Interviewer: The target is a DUF6984 domain-containing protein from Alistipes.

Target sequence: MLDEYKKNIRKPNPEELRLIKFLVQKASLNMSEGWERSLTVSCLNDGGMGSMKLYMSLPPKEIISTIFVSECSFKDSDGIDVLASLYLDQDHEICEVDIWKADFSPLIRISSDISL

Starting antibody Fv, numbered sequentially along each chain: VH: EVQLVESGGGLVQPGGSLRLSCAASGFIFSRNFMNWVRQAPGKGLEWVGEITIEVLSHTTHYAESVKGRFTISRDDSKNSLYLQMNSLKTEDTAVYYCARLRDLGHSDAYHGSYGNPWGQGTTVTVSS VL: DIVMTQTPLSLSVTPGQPASISCKSSQSLLNGGGFTQLNWVLQKPGQSPQRLIYEVSNRDSGVPDRFSGSGSGTDFTLKISRVEAEDVGVYYCMQDTGNITFGQGTKLEIK

Computed backbone of the complex, before any changes:
């Protein structure tokens, strides 16, 4: 689990960052100024649906517990509904975006048309 | 202390109607698809139908045996799930459960946030 | 709808001995993401059903490690390595690739 995340840690691409920022804003989280510059991500093995771990600092800390804080939906380029959810860890830091695509196929794009 | 509590069961004649309710507590009801499952006396489990969430427009799906006669609805402000049963038949006699059956994620964070609760069931008897 | 077929429909086991239940689906339960959506549910006498296993082999919280699931495609197995008195009840396989369907159930009893 932890070794997978370490191997693939990277900056989020623009579409991923846009989604994460939307979910953070919807959750009304108090983020430090410029928090985006410290953010890194790693993809989870979810069949290519795009779920990712979020890291506000490195090396990654052990996650003991999580809590759901916001969600949104959009349609993928193939018209399939996608649900994205944001979680915080035990220290109230963002730690995961979970992505569910209704037919479980790989995510093509994160749409700019995100629904509440 | 996740709980689902069904109510509204009873005795009804063929052709009649009943409305079942399910009160949820201890988890975020509005984020979860909800299901009705029934069990006829001495028989196995039979899925009745499912309702999605507001973000997905509360779409519903039904087993063929109940399509056109049963309607699932929900009220997220009251953490409540409903089953409207019309044109009841003797074959509909069963214990009816509400349950959270479908996982909407595969991650450890998702599974750590939700269980797989079932209610205690409510009995519907359709008899002339 | 996907038909789920269980064998055996009834099973009597001496305490401490293993038990094995087979479930076959009428079509593959592999989804577009590469996960197989096969679950195992137990209904103990006088109780509501409870899920034991999700996605073929993952135990739900609190499920003893003597329960294990395996299989792929259309053929699945639930094994109990050493049956205990508390394991009595009816076991169902359940698929959730689309509309949910259950197997007929396998009643497990103690000899």
């Amino acid at each position: 689990m932890l070794d997978e995340y370490k191997k693939n840690i990277r900056k989020p691409n623009p579409e991923e960052l846009r989604l994460i920022k939307f979910l953070v804003q919807k959750a009304s989280l108090n983020m430090s100024e410029g928090w985006e510059r410290s953010l890194t991500v790693s993809c989870l093995n979810d069949g290519g649906m795009g779920s990712m771990k979020l890291y506000m600092s490195l090396p990654p800390k052990e996650i003991i517990s999580t809590i759901f804080v916001s969600e949104c939906s959009f349609k993928d380029s193939d018209g399939i509904d996608v649900l994205a959810s944001l979680y915080l860890d035990q220290d109230h830091e963002i730690c995961e975006v979970d992505i569910w695509k209704a037919d479980f196929s790989p995510l093509i794009r994160i749409s700019s048309d995100i629904s509440l | 202390e996740v709980q689902l509590v069904e109510s509204g069961g009873g005795l009804v004649q063929p052709g009649g109607s009943l409305r079942l309710s399910c009160a949820a507590s201890g988890f975020i009801f509005s984020r979860n698809f909800m299901n009705w499952v029934r069990q006829a006396p001495g028989k196995g489990l039979e899925w009745v139908g499912e309702i999605t969430i507001e973000v997905l427009s509360h779409t519903t799906h039904y087993a063929e045996s109940v399509k056109g006669r049963f309607t699932i609805s929900r009220d997220d402000s009251k953490n409540s799930l409903y089953l409207q049963m019309n044109s009841l038949k003797t074959e509909d006699t069963a214990v009816y459960y509400c349950a959270r059956l479908r996982d909407l994620g595969h991650s450890d964070a998702y599974h750590g946030s939700y269980g797989n609760p079932w209610g205690q069931g409510t009995t519907v008897t359709v008899s002339s | 709808d996907i038909v789920m077929t269980q064998t055996p429909l009834s099973l009597s086991v001496t305490p401490g001995q293993p038990a094995s239940i087979s479930c076959k689906s009428s079509q593959s339960l592999l989804n577009g993401g590469g996960f197989t959506q096969l679950n195992w549910v137990l209904q103990k006498p006088g109780q509501s059903p409870q899920r034991l296993i999700y996605e073929v082999s993952n135990r739900d919280s609190g499920v003893p490690d003597r329960f294990s699931g395996s299989g792929s495609g259309t053929d699945f197995t639930l094994k109990i390595s050493r049956v205990e008195a508390e394991d009595v009840g009816v076991y169902y396989c359940m698929q959730d690739t689309g509309n949910i369907t259950f197997g007929q159930g396998t009643k497990l009893e103690i000899k």

Designer: Every structure and binding effect here is inferred by computation, not observed.

Interviewer: The first mutant pairs A109N on the heavy chain, HC, with Q37F on the light chain, LC. What do the original residues touch?

Designer: HC Ala109 sits against the target's Thr66, Tyr87 and Glu96, and LC Gln37 against its Phe104. The pair is predicted to bind far more weakly, with no reliable pose, so neither replacement can be singled out.

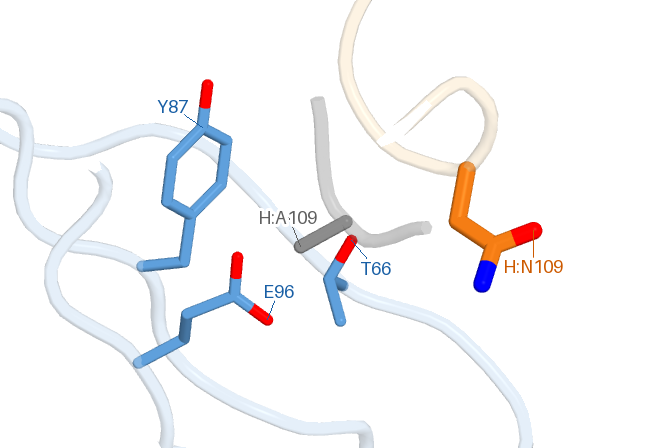
HC A109N, with the old side chain gray, the new one orange, and target Thr66, Tyr87 and Glu96 blue. Only one of the repeated predictions is pictured each time, with dashes for its possible hydrogen bonds; the discussion ignores those that don't recur across predictions.

Interviewer: What about HC A109S alone, at that same CDR-H3 contact?

Designer: Predicted binding is about the same, so the starting design remains the current lead. The pose shifts, and the serine only grazes target Leu44 and Glu96. HC Arg31 gains a hydrogen bond to target Tyr87, while HC His106 leaves target Phe104 and HC Ser107 loses its bond to target Asp98. These changes may offset each other.

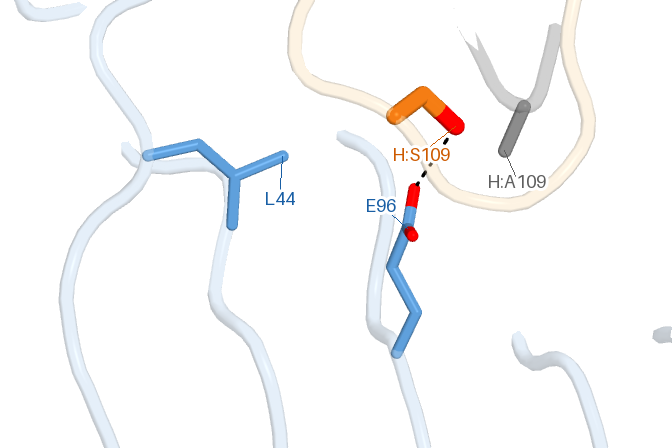
HC A109S near target Leu44 and Glu96, with the old binder laid onto the new pose.

Interviewer: How does HC H106Y/Y110I with LC N31V fare?

Designer: HC His106 and LC Asn31 both rest on target Phe104, while HC Tyr110 just brushes target Tyr87, Glu96 and Asp98. This mutant is predicted to bind more tightly and becomes the current lead.

HC Tyr106 lies against target Asp46 and Met49, with a backbone hydrogen bond to target Asp98. HC Ile110 settles on target Tyr87, and LC Val31 keeps the Phe104 contact. Elsewhere, HC Arg31 bonds to target Tyr87 and HC Val55 makes a backbone hydrogen bond with target Ser73, though HC Leu56 leaves target Trp100. Closer packing may help, but the credit belongs to the set.

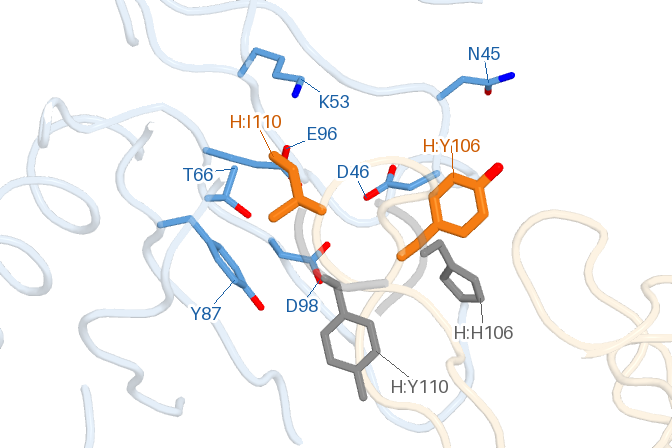
HC H106Y/Y110I with target residues including Asp46, Tyr87 and Asp98.

Interviewer: And HC V55Y, in CDR-H2?

Designer: The valine lies along target Glu71, Cys72 and Ser73, with that backbone bond. With tyrosine, the antibody is predicted to bind far more weakly. No dependable pose emerges, but the rigid ring may be too bulky here.

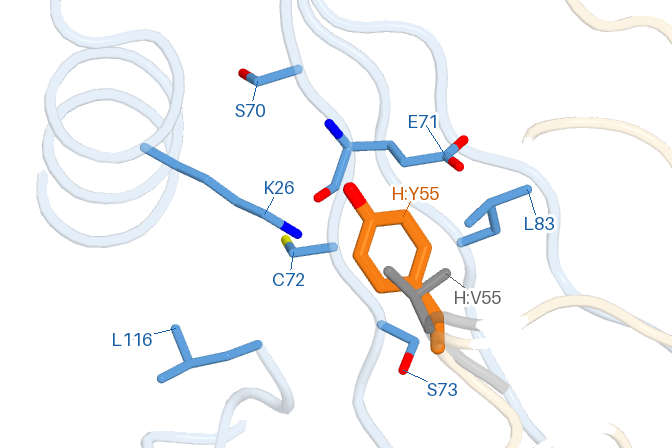
HC V55Y laid onto the earlier pose, near target Glu71, Cys72 and Ser73.

Interviewer: What happens with HC I53E/L104M?

Designer: Both original residues touch target Leu83, and HC Leu104 also meets target Trp100. This mutant is predicted to bind much more weakly and cannot be placed with confidence. Putting a charge against a leucine could be costly, though the two effects cannot be separated.

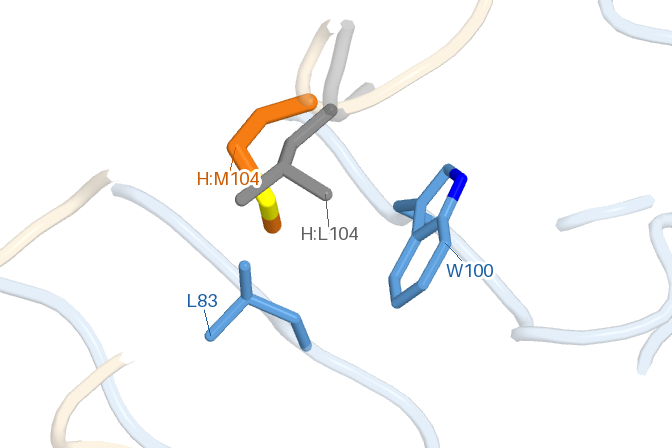
HC L104M laid onto the earlier pose, beside target Leu83 and Trp100.

Interviewer: And HC V55W/L104N?

Designer: These replace the valine along target Glu71 to Ser73 and the leucine on target Leu83 and Trp100. The prediction is that it binds far more weakly, without a trustworthy pose. Tryptophan may crowd its site, and asparagine may give up useful nonpolar contact; either or both could be responsible.

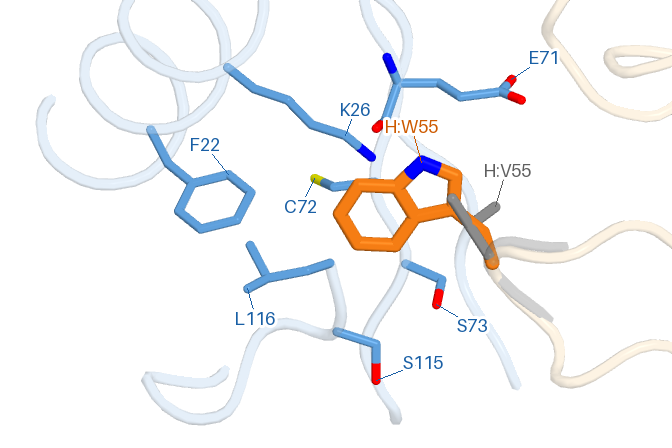
HC V55W laid onto the earlier pose, near target Lys26, Glu71, Cys72 and Leu116.

Interviewer: What does HC V55N do against that same stretch of strand?

Designer: It is predicted to bind more weakly. Asparagine keeps the backbone bond to target Ser73 but loses valine's packing, and HC Arg102 comes off target Trp100. That suggests the position needs a nonpolar side chain as well as the backbone bond.

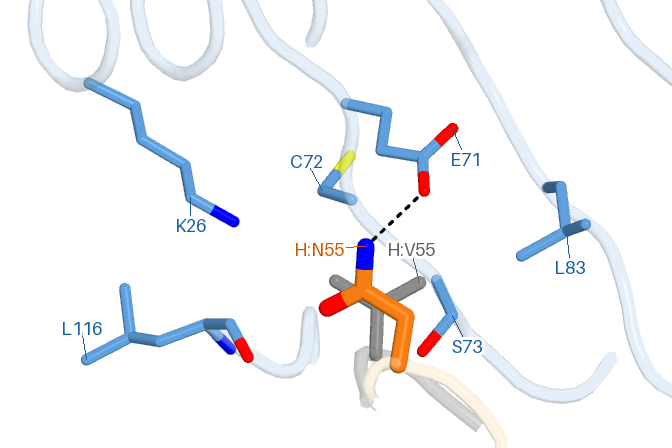
HC V55N with target Glu71, Cys72, Ser73 and Leu83.

Interviewer: How about HC F33V, in CDR-H1?

Designer: The phenylalanine leans on target Trp100. The valine mutant is predicted to bind far more weakly, and its pose is uncertain. A short, branched side chain probably cannot replace the broad contact between aromatic rings.

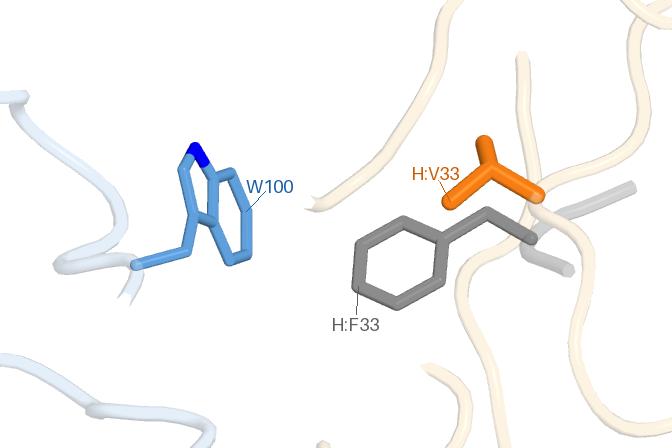
HC F33V beside target Trp100.

Interviewer: And HC V55L?

Designer: The current lead still has valine against target Glu71, Cys72 and Ser73. With leucine it is predicted to bind more tightly, so this replacement is carried forward. Leucine keeps the backbone bond and the contacts with target Glu71 and Cys72, and also reaches target Leu83 and Leu116. HC Ala109 gains contact with target Tyr87.

Leucine seems long enough to reach a hydrophobic patch, yet flexible enough to fit where rings may not. HC Arg102 leaves target Trp100 here too, so that loss alone is unlikely to explain the asparagine result.

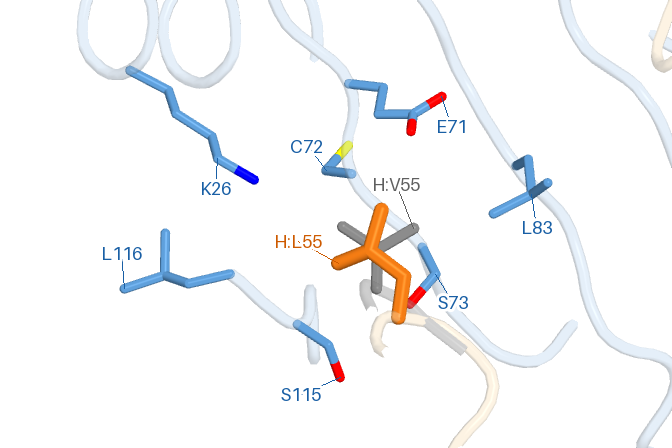
HC V55L with target Glu71, Cys72, Ser73, Leu83 and Leu116.

Interviewer: What about HC L104I, in CDR-H3?

Designer: The leucine now touches just target Trp100. Predicted binding is essentially unchanged, and leucine stays. Isoleucine covers the same ring, which apparently accepts either branching pattern. Hydrogen bonds appear from HC Arg31 to target Ser85 and, through the backbone, from HC Ser107 to target Asp98, while HC Ile28 leaves target Phe68.

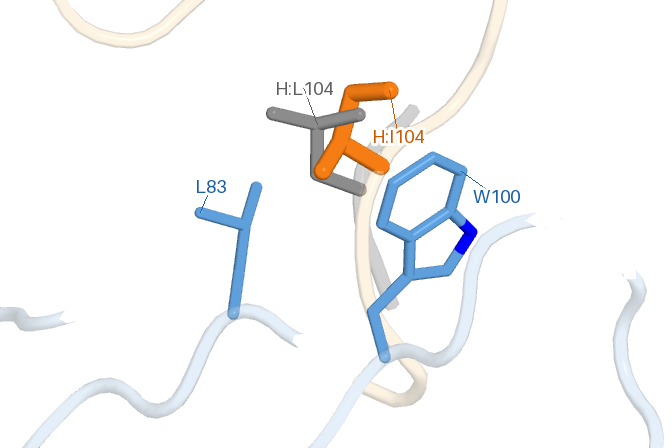
HC L104I beside target Leu83 and Trp100.

Interviewer: How does HC I110Y with LC Q37R compare?

Designer: HC Ile110 rests on target Tyr87 and Asp98, and LC Gln37 on target Phe104. The pair is predicted to bind more tightly and becomes the current lead. The restored tyrosine only skims those two residues, LC Arg37 lies against target Phe104, and HC Arg31 gains a bond to target Ser85. Arginine's flat, charged end can suit an aromatic ring, but the contacts do not settle which replacement helps.

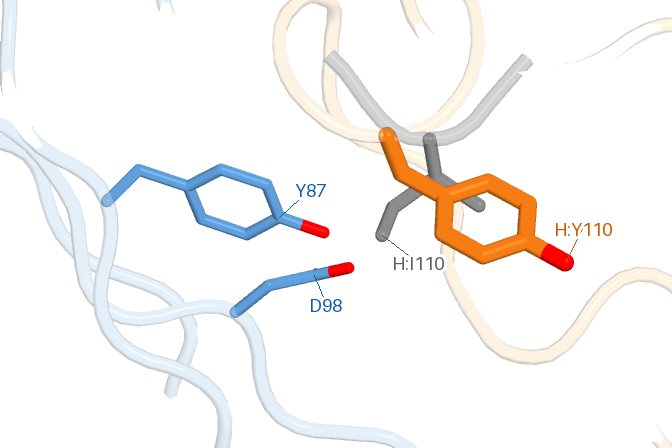
HC I110Y with target Tyr87 and Asp98.

Interviewer: And HC L104R, replacing the leucine on target Trp100?

Designer: It is predicted to bind about as tightly, so the current lead stands. Arginine touches target Leu83 and Trp100 and forms a salt bridge with target Glu71. Its long stem probably stands in for leucine, while the cost of stripping water from the charges may cancel the bridge's benefit.

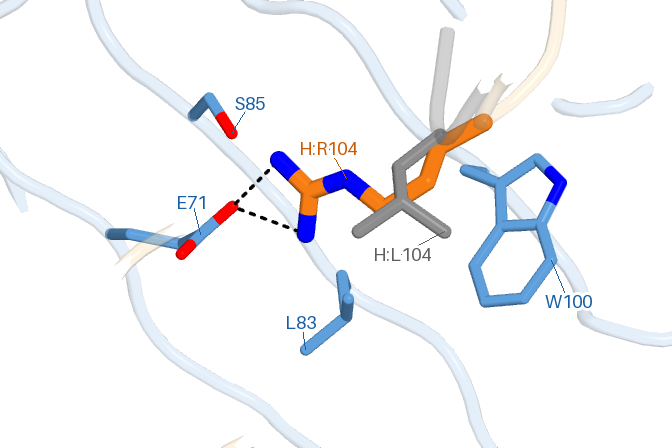
HC L104R with target Glu71, Leu83, Ser85 and Trp100.

Interviewer: What does LC G33I do, in CDR-L1?

Designer: The glycine shares a backbone-to-backbone hydrogen bond with target Phe104. The isoleucine mutant is predicted to bind more tightly and takes over as the current lead. That bond is gone, but the new side chain nestles against target Gly47 and Pro106, and the added nonpolar contact plausibly outweighs the loss.

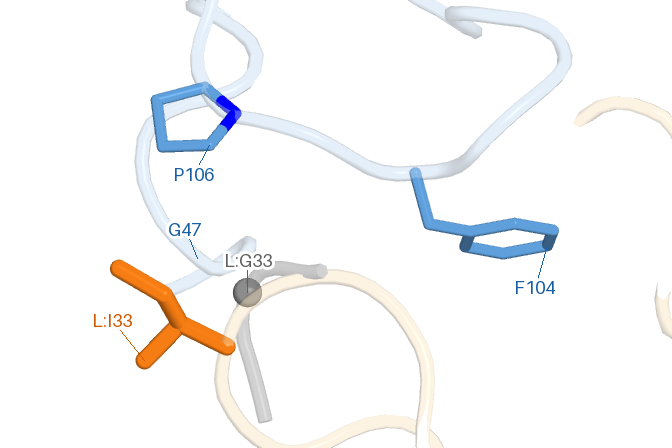
LC G33I with target Gly47, Phe104 and Pro106.

Interviewer: And HC R31K, in CDR-H1?

Designer: The arginine lies on the target's Phe68, forms a salt bridge with its Glu71, and hydrogen-bonds to its Ser85 and Tyr87. With lysine, the antibody is predicted to bind more weakly. Lysine keeps all of these except the Tyr87 bond, and gains elsewhere, at target Asp98, Glu96 and Gly47, do not compensate. Arginine's forked end probably spans partners that a single amino group cannot.

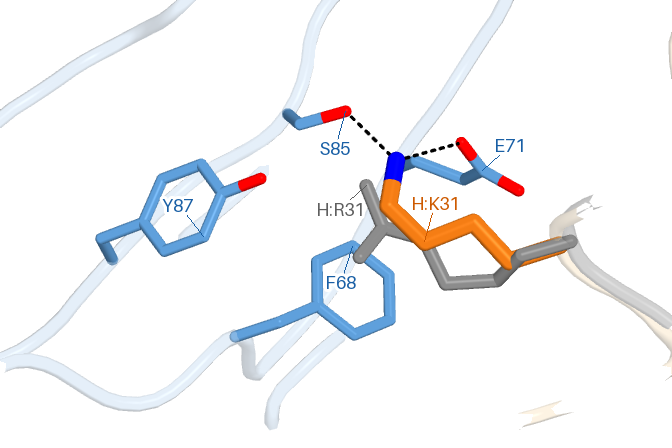
HC R31K with target Phe68, Glu71, Ser85 and Tyr87.

Interviewer: Which design ranks highest overall?

Designer: The one carrying HC V55L/H106Y and LC N31V/G33I/Q37R, which is predicted to bind far more tightly than the start, with a confidently modelled interface.

Its sequence: VH: EVQLVESGGGLVQPGGSLRLSCAASGFIFSRNFMNWVRQAPGKGLEWVGEITIELLSHTTHYAESVKGRFTISRDDSKNSLYLQMNSLKTEDTAVYYCARLRDLGYSDAYHGSYGNPWGQGTTVTVSS VL: DIVMTQTPLSLSVTPGQPASISCKSSQSLLVGIGFTRLNWVLQKPGQSPQRLIYEVSNRDSGVPDRFSGSGSGTDFTLKISRVEAEDVGVYYCMQDTGNITFGQGTKLEIK

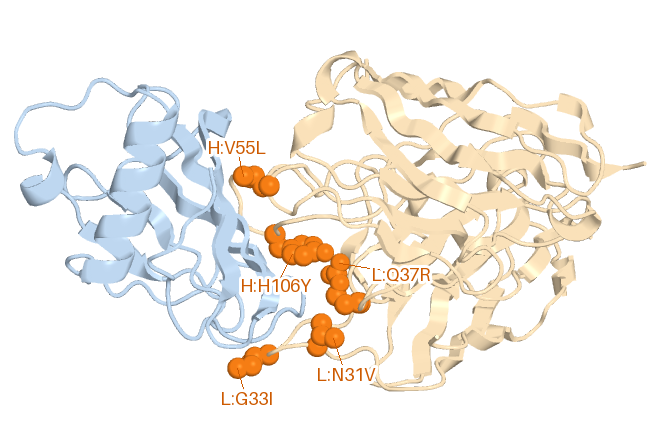
The final complex, with the target pale blue, the binder pale orange, and side chains that differ from the start as orange spheres.

Interviewer: What does this target want from a binder?

Designer: Along the target's strands, the predictions favor arginine at HC 31 for its polar network, a ring at HC 33 against target Trp100, and leucine at HC 55 reaching target Leu83 and Leu116. HC 104 accepts leucine, isoleucine or arginine, and HC 109 alanine or serine. The best design also keeps HC Ile53 on target Leu83 and HC Ser107 bonded to target Glu96 and Asp98.

At the target's loops, they favor isoleucine at LC 33. HC Tyr106 ends up on target Phe104 alongside LC Val31, Phe35 and Arg37, though their separate contributions are unknown.

The predictions argue against tyrosine or asparagine at HC 55, valine at HC 33 and lysine at HC 31. HC I53E/L104M, HC V55W/L104N and HC A109N with LC Q37F are disfavored as pairs. Overall, they favor well-fitted nonpolar contact with the polar network around HC Arg31 left intact.